The target was a DUF3783 domain-containing protein from Candidatus Egerieicola.

Target sequence: MKARIVRQKRALLWGVDPAGEPAVSTIGICDRLGIVCRLPGKEGWTERVETLLDTPDTQGCPWEQPPLLLLSGLTDAELDDLLAQLRGAKAVWPYKAVVTPYNRSWSLEKLYRELEQEHRAVTGGGNEE

Starting binder sequence: QFDLEEVDEAEMQRLNARMVSRYIRFRELVTAGELTEEEEDEYERSMYEEFGPYYDEFKRMMNQ

All structures and binding effects described here were computed rather than measured.

The first trial made two mutations, Q13E and R27L, in helix 1 of the starting binder, which served as the parent. Gln13 had rested against target Tyr102, while Arg27 had touched target Leu79 and formed a salt bridge with Asp80. Predicted binding was greatly reduced, and the parent was kept. Glu13 lay against target Trp106, Leu27 met target Leu79 and Leu83, and binder Glu57 lost its hydrogen bond to target Tyr102. Losing the salt bridge probably contributed, although the two mutations could not be judged separately.

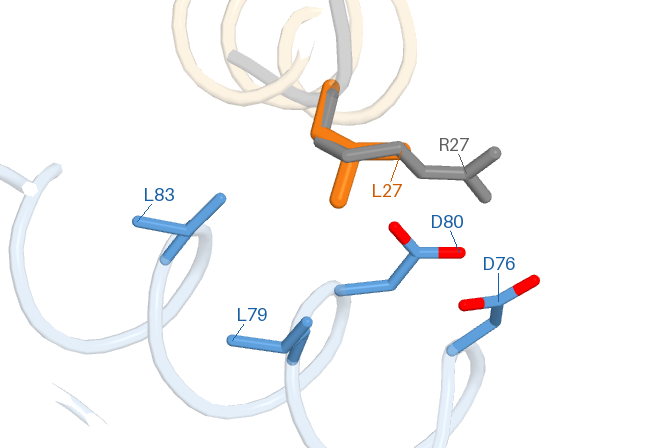
R27L beside target Asp76, Leu79, Asp80 and Leu83, with the old side chain gray, the new one orange and target residues blue. Throughout, dashed lines are the polar contacts of just the one model drawn; some don't hold up in repeat predictions, and the text doesn't count them.

Trial 2 introduced F58W in helix 3, where Phe58 had only grazed target Thr100. Predicted binding was essentially unchanged, and the mutation was not adopted. The larger indole ring reached target Val98 and Thr100, but binder Tyr23 lost contact with that valine and other contacts shifted along helix 1. The gains and losses may have cancelled.

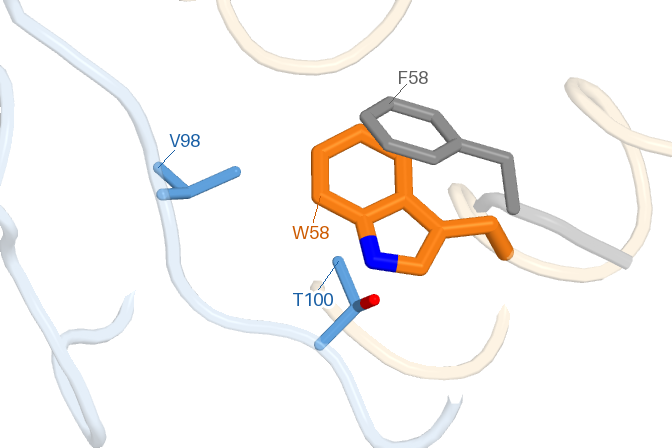
F58W with target Val98 and Thr100.

In trial 3, R27F replaced the arginine that lay against target Leu79 and paired with Asp80. The variant underperformed the parent in silico. Phe27 touched target Asp76, Leu79 and Asp80, so the position remained in the interface. However, a neutral ring cannot balance the charge of the nearby aspartates, which likely made it a poor substitute for arginine.

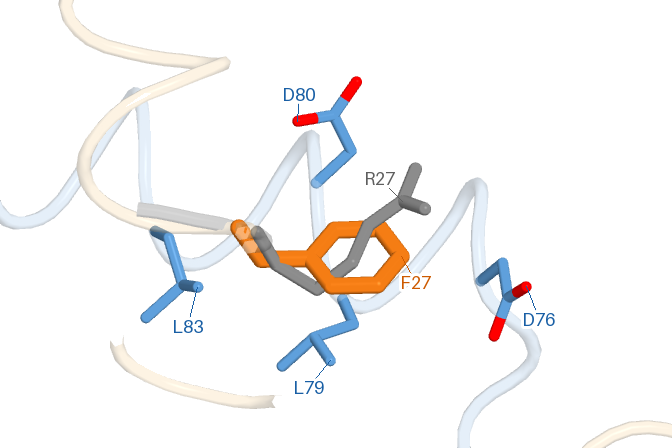
R27F with target Asp76, Leu79, Asp80 and Leu83.

Trial 4 combined I24E and E28V in helix 1. Ile24 had nestled among target Leu79, Lys96, Ala97 and Val98. Glu28 had touched target Leu83, formed a salt bridge with Lys96 and made a backbone hydrogen bond with Arg87. The result was a much poorer predicted binder that could not be placed reliably on the target. Putting a carboxylate into a largely nonpolar patch while removing one from beside a lysine was plausibly costly at both sites.

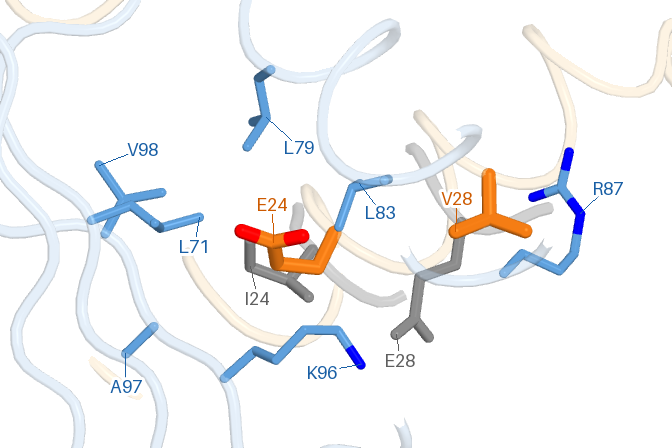
I24E and E28V with target Leu79, Leu83, Arg87, Lys96, Ala97 and Val98.

Trial 5 made E28V alone, replacing the glutamate that engaged target Leu83, Arg87 and Lys96. Predicted binding was reduced. The short, uncharged valine only brushed target Leu83 and Arg87, and the missing salt bridge to Lys96 was the likely cost. The decline was smaller than in trial 4, suggesting that I24E had done additional harm there.

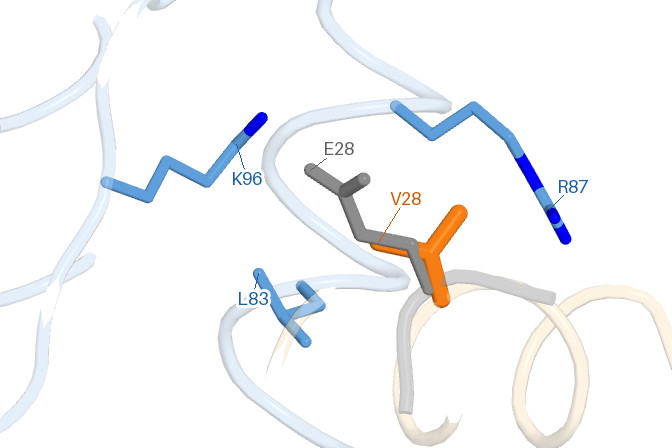
E28V with target Leu83, Arg87 and Lys96.

Trial 6 paired N16P in helix 1 with M61H in helix 3. Asn16 had hydrogen-bonded to target Thr100 and Asn103 and touched Tyr102 and Trp106, while Met61 had leaned on target Pro101 and Tyr102. This variant was a poorer predicted binder. Pro16 kept the aromatic contacts without the hydrogen bonds, and His61 stayed against target Pro101 and bonded to the backbone of Val99. Proline lacks a polar side chain and tends to disrupt helices, making it a plausible, though unisolated, cause.

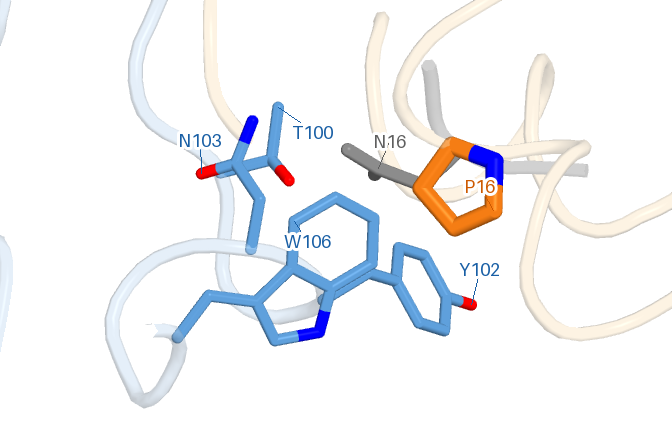
N16P with target Thr100, Tyr102, Asn103 and Trp106.

S21N and R27N came together in trial 7. Ser21, in helix 1, had made only glancing contact with target Glu118, whereas Arg27 had engaged target Leu79 and Asp80. Predicted binding was sharply reduced, and no dependable bound arrangement emerged. Asparagine is short and neutral, so loss of the salt bridge again offered an explanation, although S21N might also have contributed.

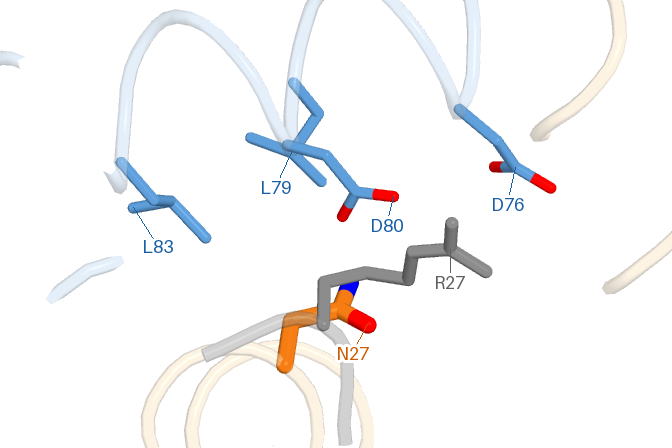
R27N with target Asp76, Leu79, Asp80 and Leu83.

Trial 8 tested V20I at a helix 1 position that sat against target Ala97 and Val98. The variant performed about as well as the parent in silico, and valine was retained. Ile20 touched the same target residues, suggesting that the site had room for another methylene group but gained little from it.

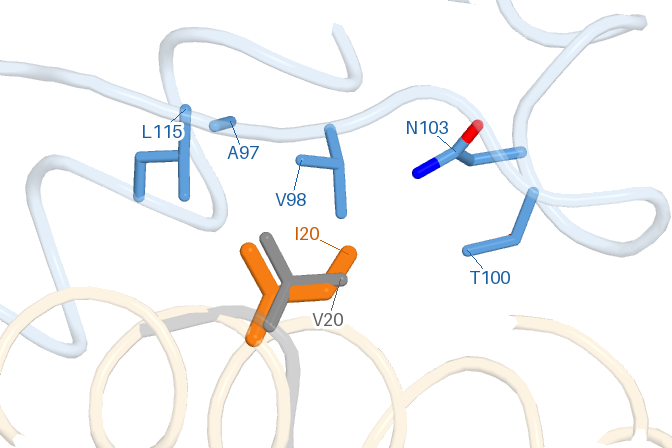
V20I with target Ala97, Val98, Thr100, Asn103 and Leu115.

Trial 9 introduced A17K and E28M in helix 1. Ala17 had lain against target Glu114, and Glu28 had contacted target Leu83, Arg87 and Lys96. The variant greatly underperformed in silico, and its position on the target was uncertain. Methionine could not preserve the salt bridge to target Lys96. Lysine, despite complementing the charge of target Glu114, may also have been too bulky for the space that alanine occupied.

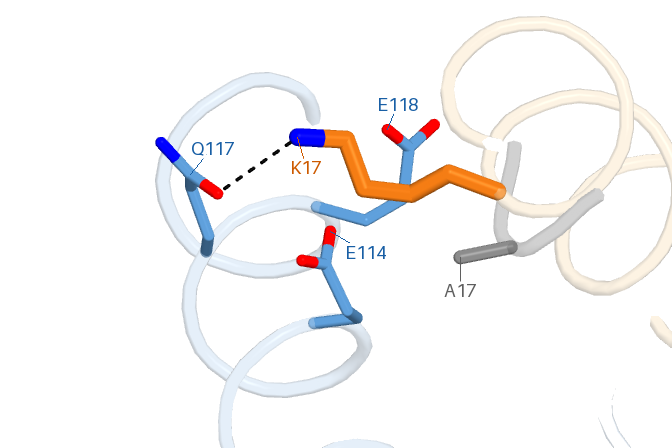
A17K with target Glu114, Gln117 and Glu118.

In trial 10, E9F replaced a helix 1 glutamate that rested on target Tyr102. Predicted binding was improved, and this variant became the parent. Phe9 touched the same tyrosine, whose ring probably favored an aromatic neighbor over a charged one. Contacts also shifted elsewhere: binder Phe58 gained target Val98 as binder Tyr23 lost it, and binder Ile24 and Arg27 drew away from target Leu79. The benefit therefore need not have been entirely local.

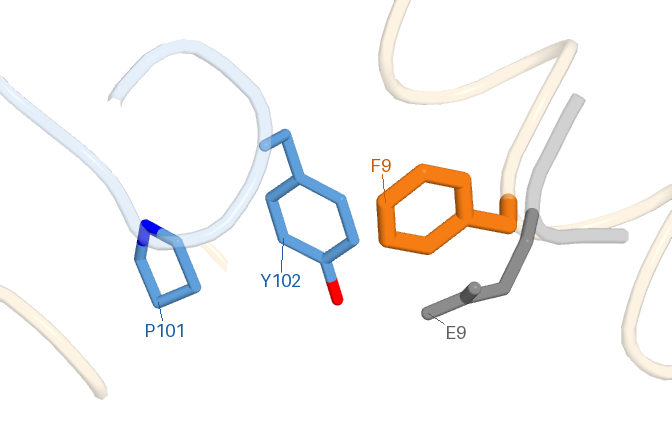
E9F with target Pro101 and Tyr102.

Trial 11 made R27W in the new parent, where Arg27 still formed its salt bridge with target Asp80. The result was a poorer predicted binder. Trp27 spread across target Asp76, Leu79 and Asp80, while binder Glu28 and Thr31 lost contact with target Leu83 and Asp80, respectively. As with phenylalanine, aromatic surface apparently could not replace a complementary charge.

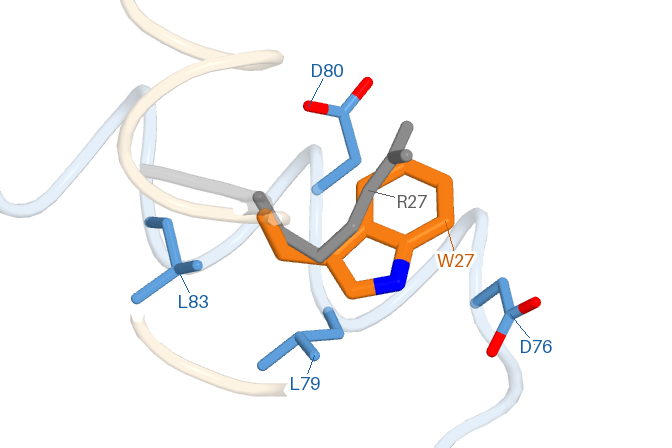
R27W with target Asp76, Leu79, Asp80 and Leu83.

Trial 12 introduced Q13G. In the parent, Gln13 had touched target Tyr102 and Trp106 and hydrogen-bonded to the backbone of that tyrosine. The variant outperformed the parent in silico, so Q13G was carried forward with E9F. Gly13 had only marginal contact with target Tyr102, Trp106 and Glu114. The contacts did not explain the gain, since a hydrogen bond disappeared without an evident replacement.

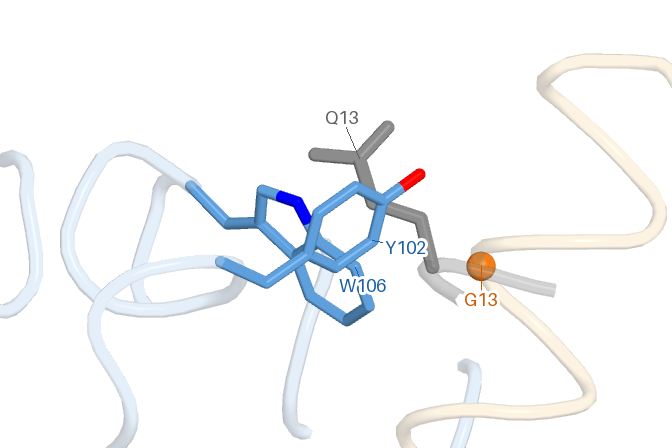
Q13G with target Tyr102 and Trp106.

Trial 13 combined V20T and P53S. Val20 had touched target Ala97 and Val98, whereas Pro53, in helix 3, had made no persistent contact with the target. This was a better predicted binder, and both mutations entered the parent. Thr20 stayed against target Val98 and added a hydrogen bond to its backbone. Binder Arg14 gained a salt bridge to target Glu114, although binder Asn16 lost its bond to target Asn103. Threonine may have helped by supplying a hydroxyl within a valine-like shape, but removing proline could also have benefited helix 3.

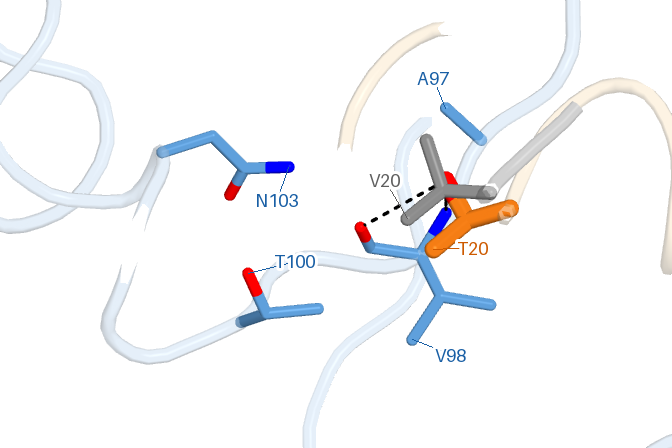
V20T with target Ala97, Val98, Thr100 and Asn103.

Trial 14 tested S21D with F58S. Ser21 had sat just within reach of target Lys96, Ala97, Leu115 and Glu118, and Phe58 had rested on target Val98 and Thr100. Predicted binding was greatly reduced. Asp21 hydrogen-bonded to target His119 but lay close to the negatively charged Glu118, which lost its salbridge partner, binder Arg22. Ser58 scarcely reached the target. Charge repulsion and lost aromatic packing were both credible causes.

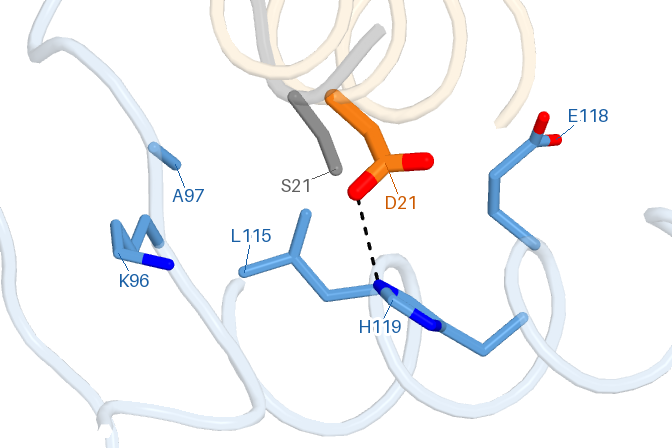
S21D with target Lys96, Ala97, Leu115, Glu118 and His119.

In trial 15, the mutations were T20Q and E28H. Thr20 had bonded to the backbone of target Val98, and Glu28 had touched target Leu83 and paired with Lys96. The variant underperformed the parent by a wide margin in silico. Gln20 preserved the backbone bond, and His28 hydrogen-bonded to target Arg87, but the salt bridges to target Lys96 and Glu114 were gone. Replacing Glu28 was again a likely cause, with the longer side chain at position 20 possibly adding to it.

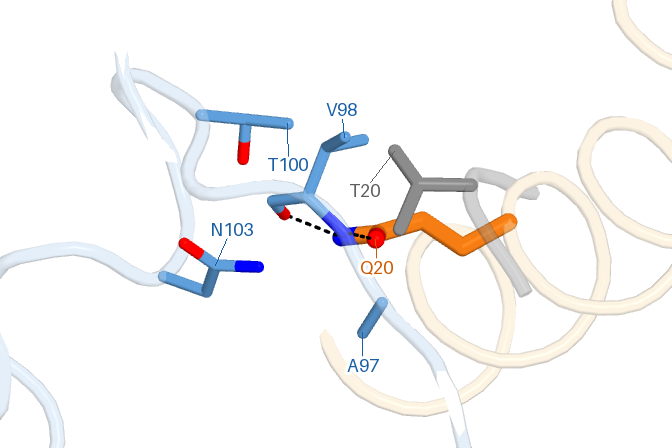
T20Q with target Ala97, Val98, Thr100 and Asn103.

Trial 16 joined E28W to E57V. Glu28 had engaged target Leu83 and Lys96, while Glu57, in helix 3, had touched and hydrogen-bonded to target Tyr102. The result was a far poorer predicted binder. Trp28 contacted target Leu83, Leu86, Arg87 and Lys96, but Val57 hardly reached the tyrosine, and binder Thr20 and Thr31 lost their hydrogen bonds to target Val98 and Arg87, respectively. Broader packing seemingly failed to make up for the lost polar interactions.

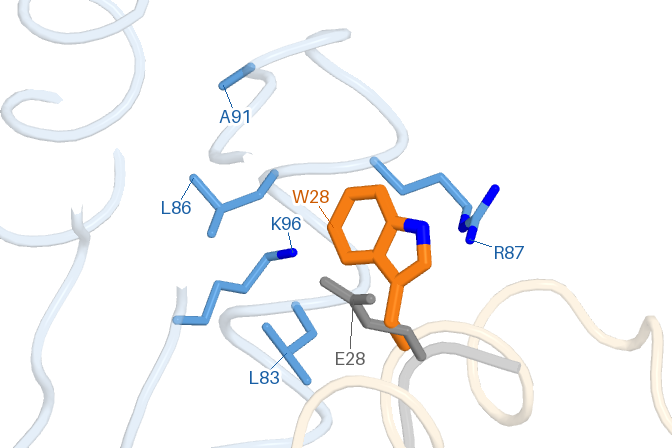
E28W with target Leu83, Leu86, Arg87, Ala91 and Lys96.

Trial 17 introduced T31F in helix 1 and M62S in helix 3. Thr31 had touched target Asp80 and hydrogen-bonded to Arg87. Met62 had lain against target Thr75, Asp76 and Leu79, with its backbone bonded to that of Asp76. Predicted binding was severely reduced, and the modelled complex was too uncertain to assign contacts. Phenylalanine lacks the hydroxyl of threonine, and serine lacks the nonpolar reach of methionine, so either mutation could have been responsible.

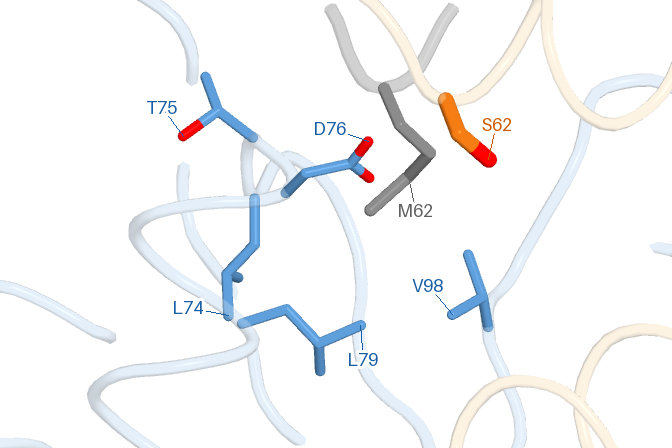
M62S with target Leu74, Thr75, Asp76, Leu79 and Val98.

Trial 18 made K59R in helix 3, where Lys59 had only skimmed target Asp76. Predicted binding was effectively unchanged, and the parent was kept. Arg59 formed a salt bridge with that aspartate, perhaps gaining too little to outweigh the cost of ordering and desolvating a flexible side chain.

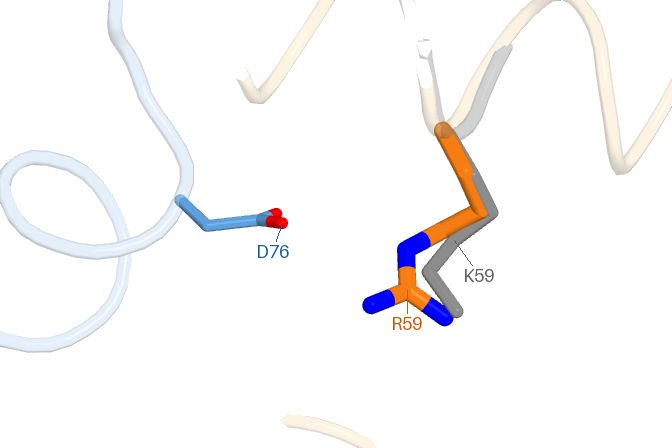
K59R with target Asp76.

The best design was therefore that of trial 13, carrying E9F, Q13G, V20T and P53S. It was a far better predicted binder than the starting design.

Final binder sequence: QFDLEEVDFAEMGRLNARMTSRYIRFRELVTAGELTEEEEDEYERSMYEEFGSYYDEFKRMMNQ

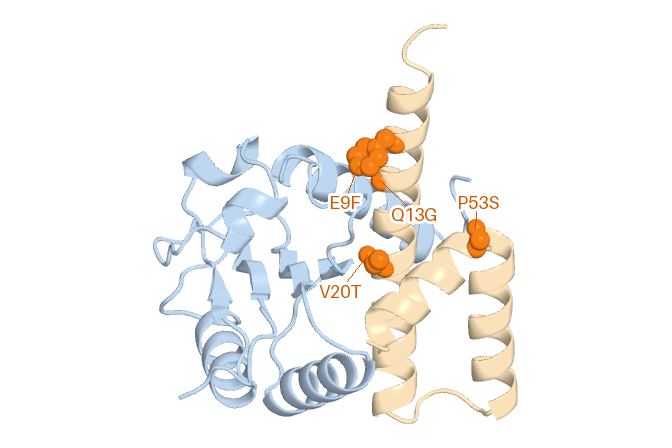
The final complex, with the target pale blue, the binder pale orange and side chains that differ from the start shown as orange spheres.

For this target, the predictions favored nonpolar packing flanked by complementary charges. Binder Ile24, Phe58 and Met62 covered the patch around target Leu79 and Val98, while binder Met12, Asn16, Tyr54 and Glu57 surrounded target Tyr102. Single mutations gave the clearest support for positive Arg27 opposite target Asp80, negative Glu28 opposite target Lys96, an aromatic residue at position 9 and glycine at position 13. Binder Arg14, Arg18 and Arg22 matched the acidic surface at target Glu114 and Glu118, although these positions were never varied. Compact polar side chains appeared to suit binder positions 16, 20 and 31, which hydrogen-bonded to target Thr100, the Val98 backbone and Arg87, respectively.

The predictions disfavored trading the charge at binder position 27 or 28 for a neutral side chain, even one with broader contact. Less certainly, because the mutations came in pairs, they argued against acidic residues at 21 or 24, proline at 16, bulky residues at 17 or 31, and small polar residues at 58 or 62.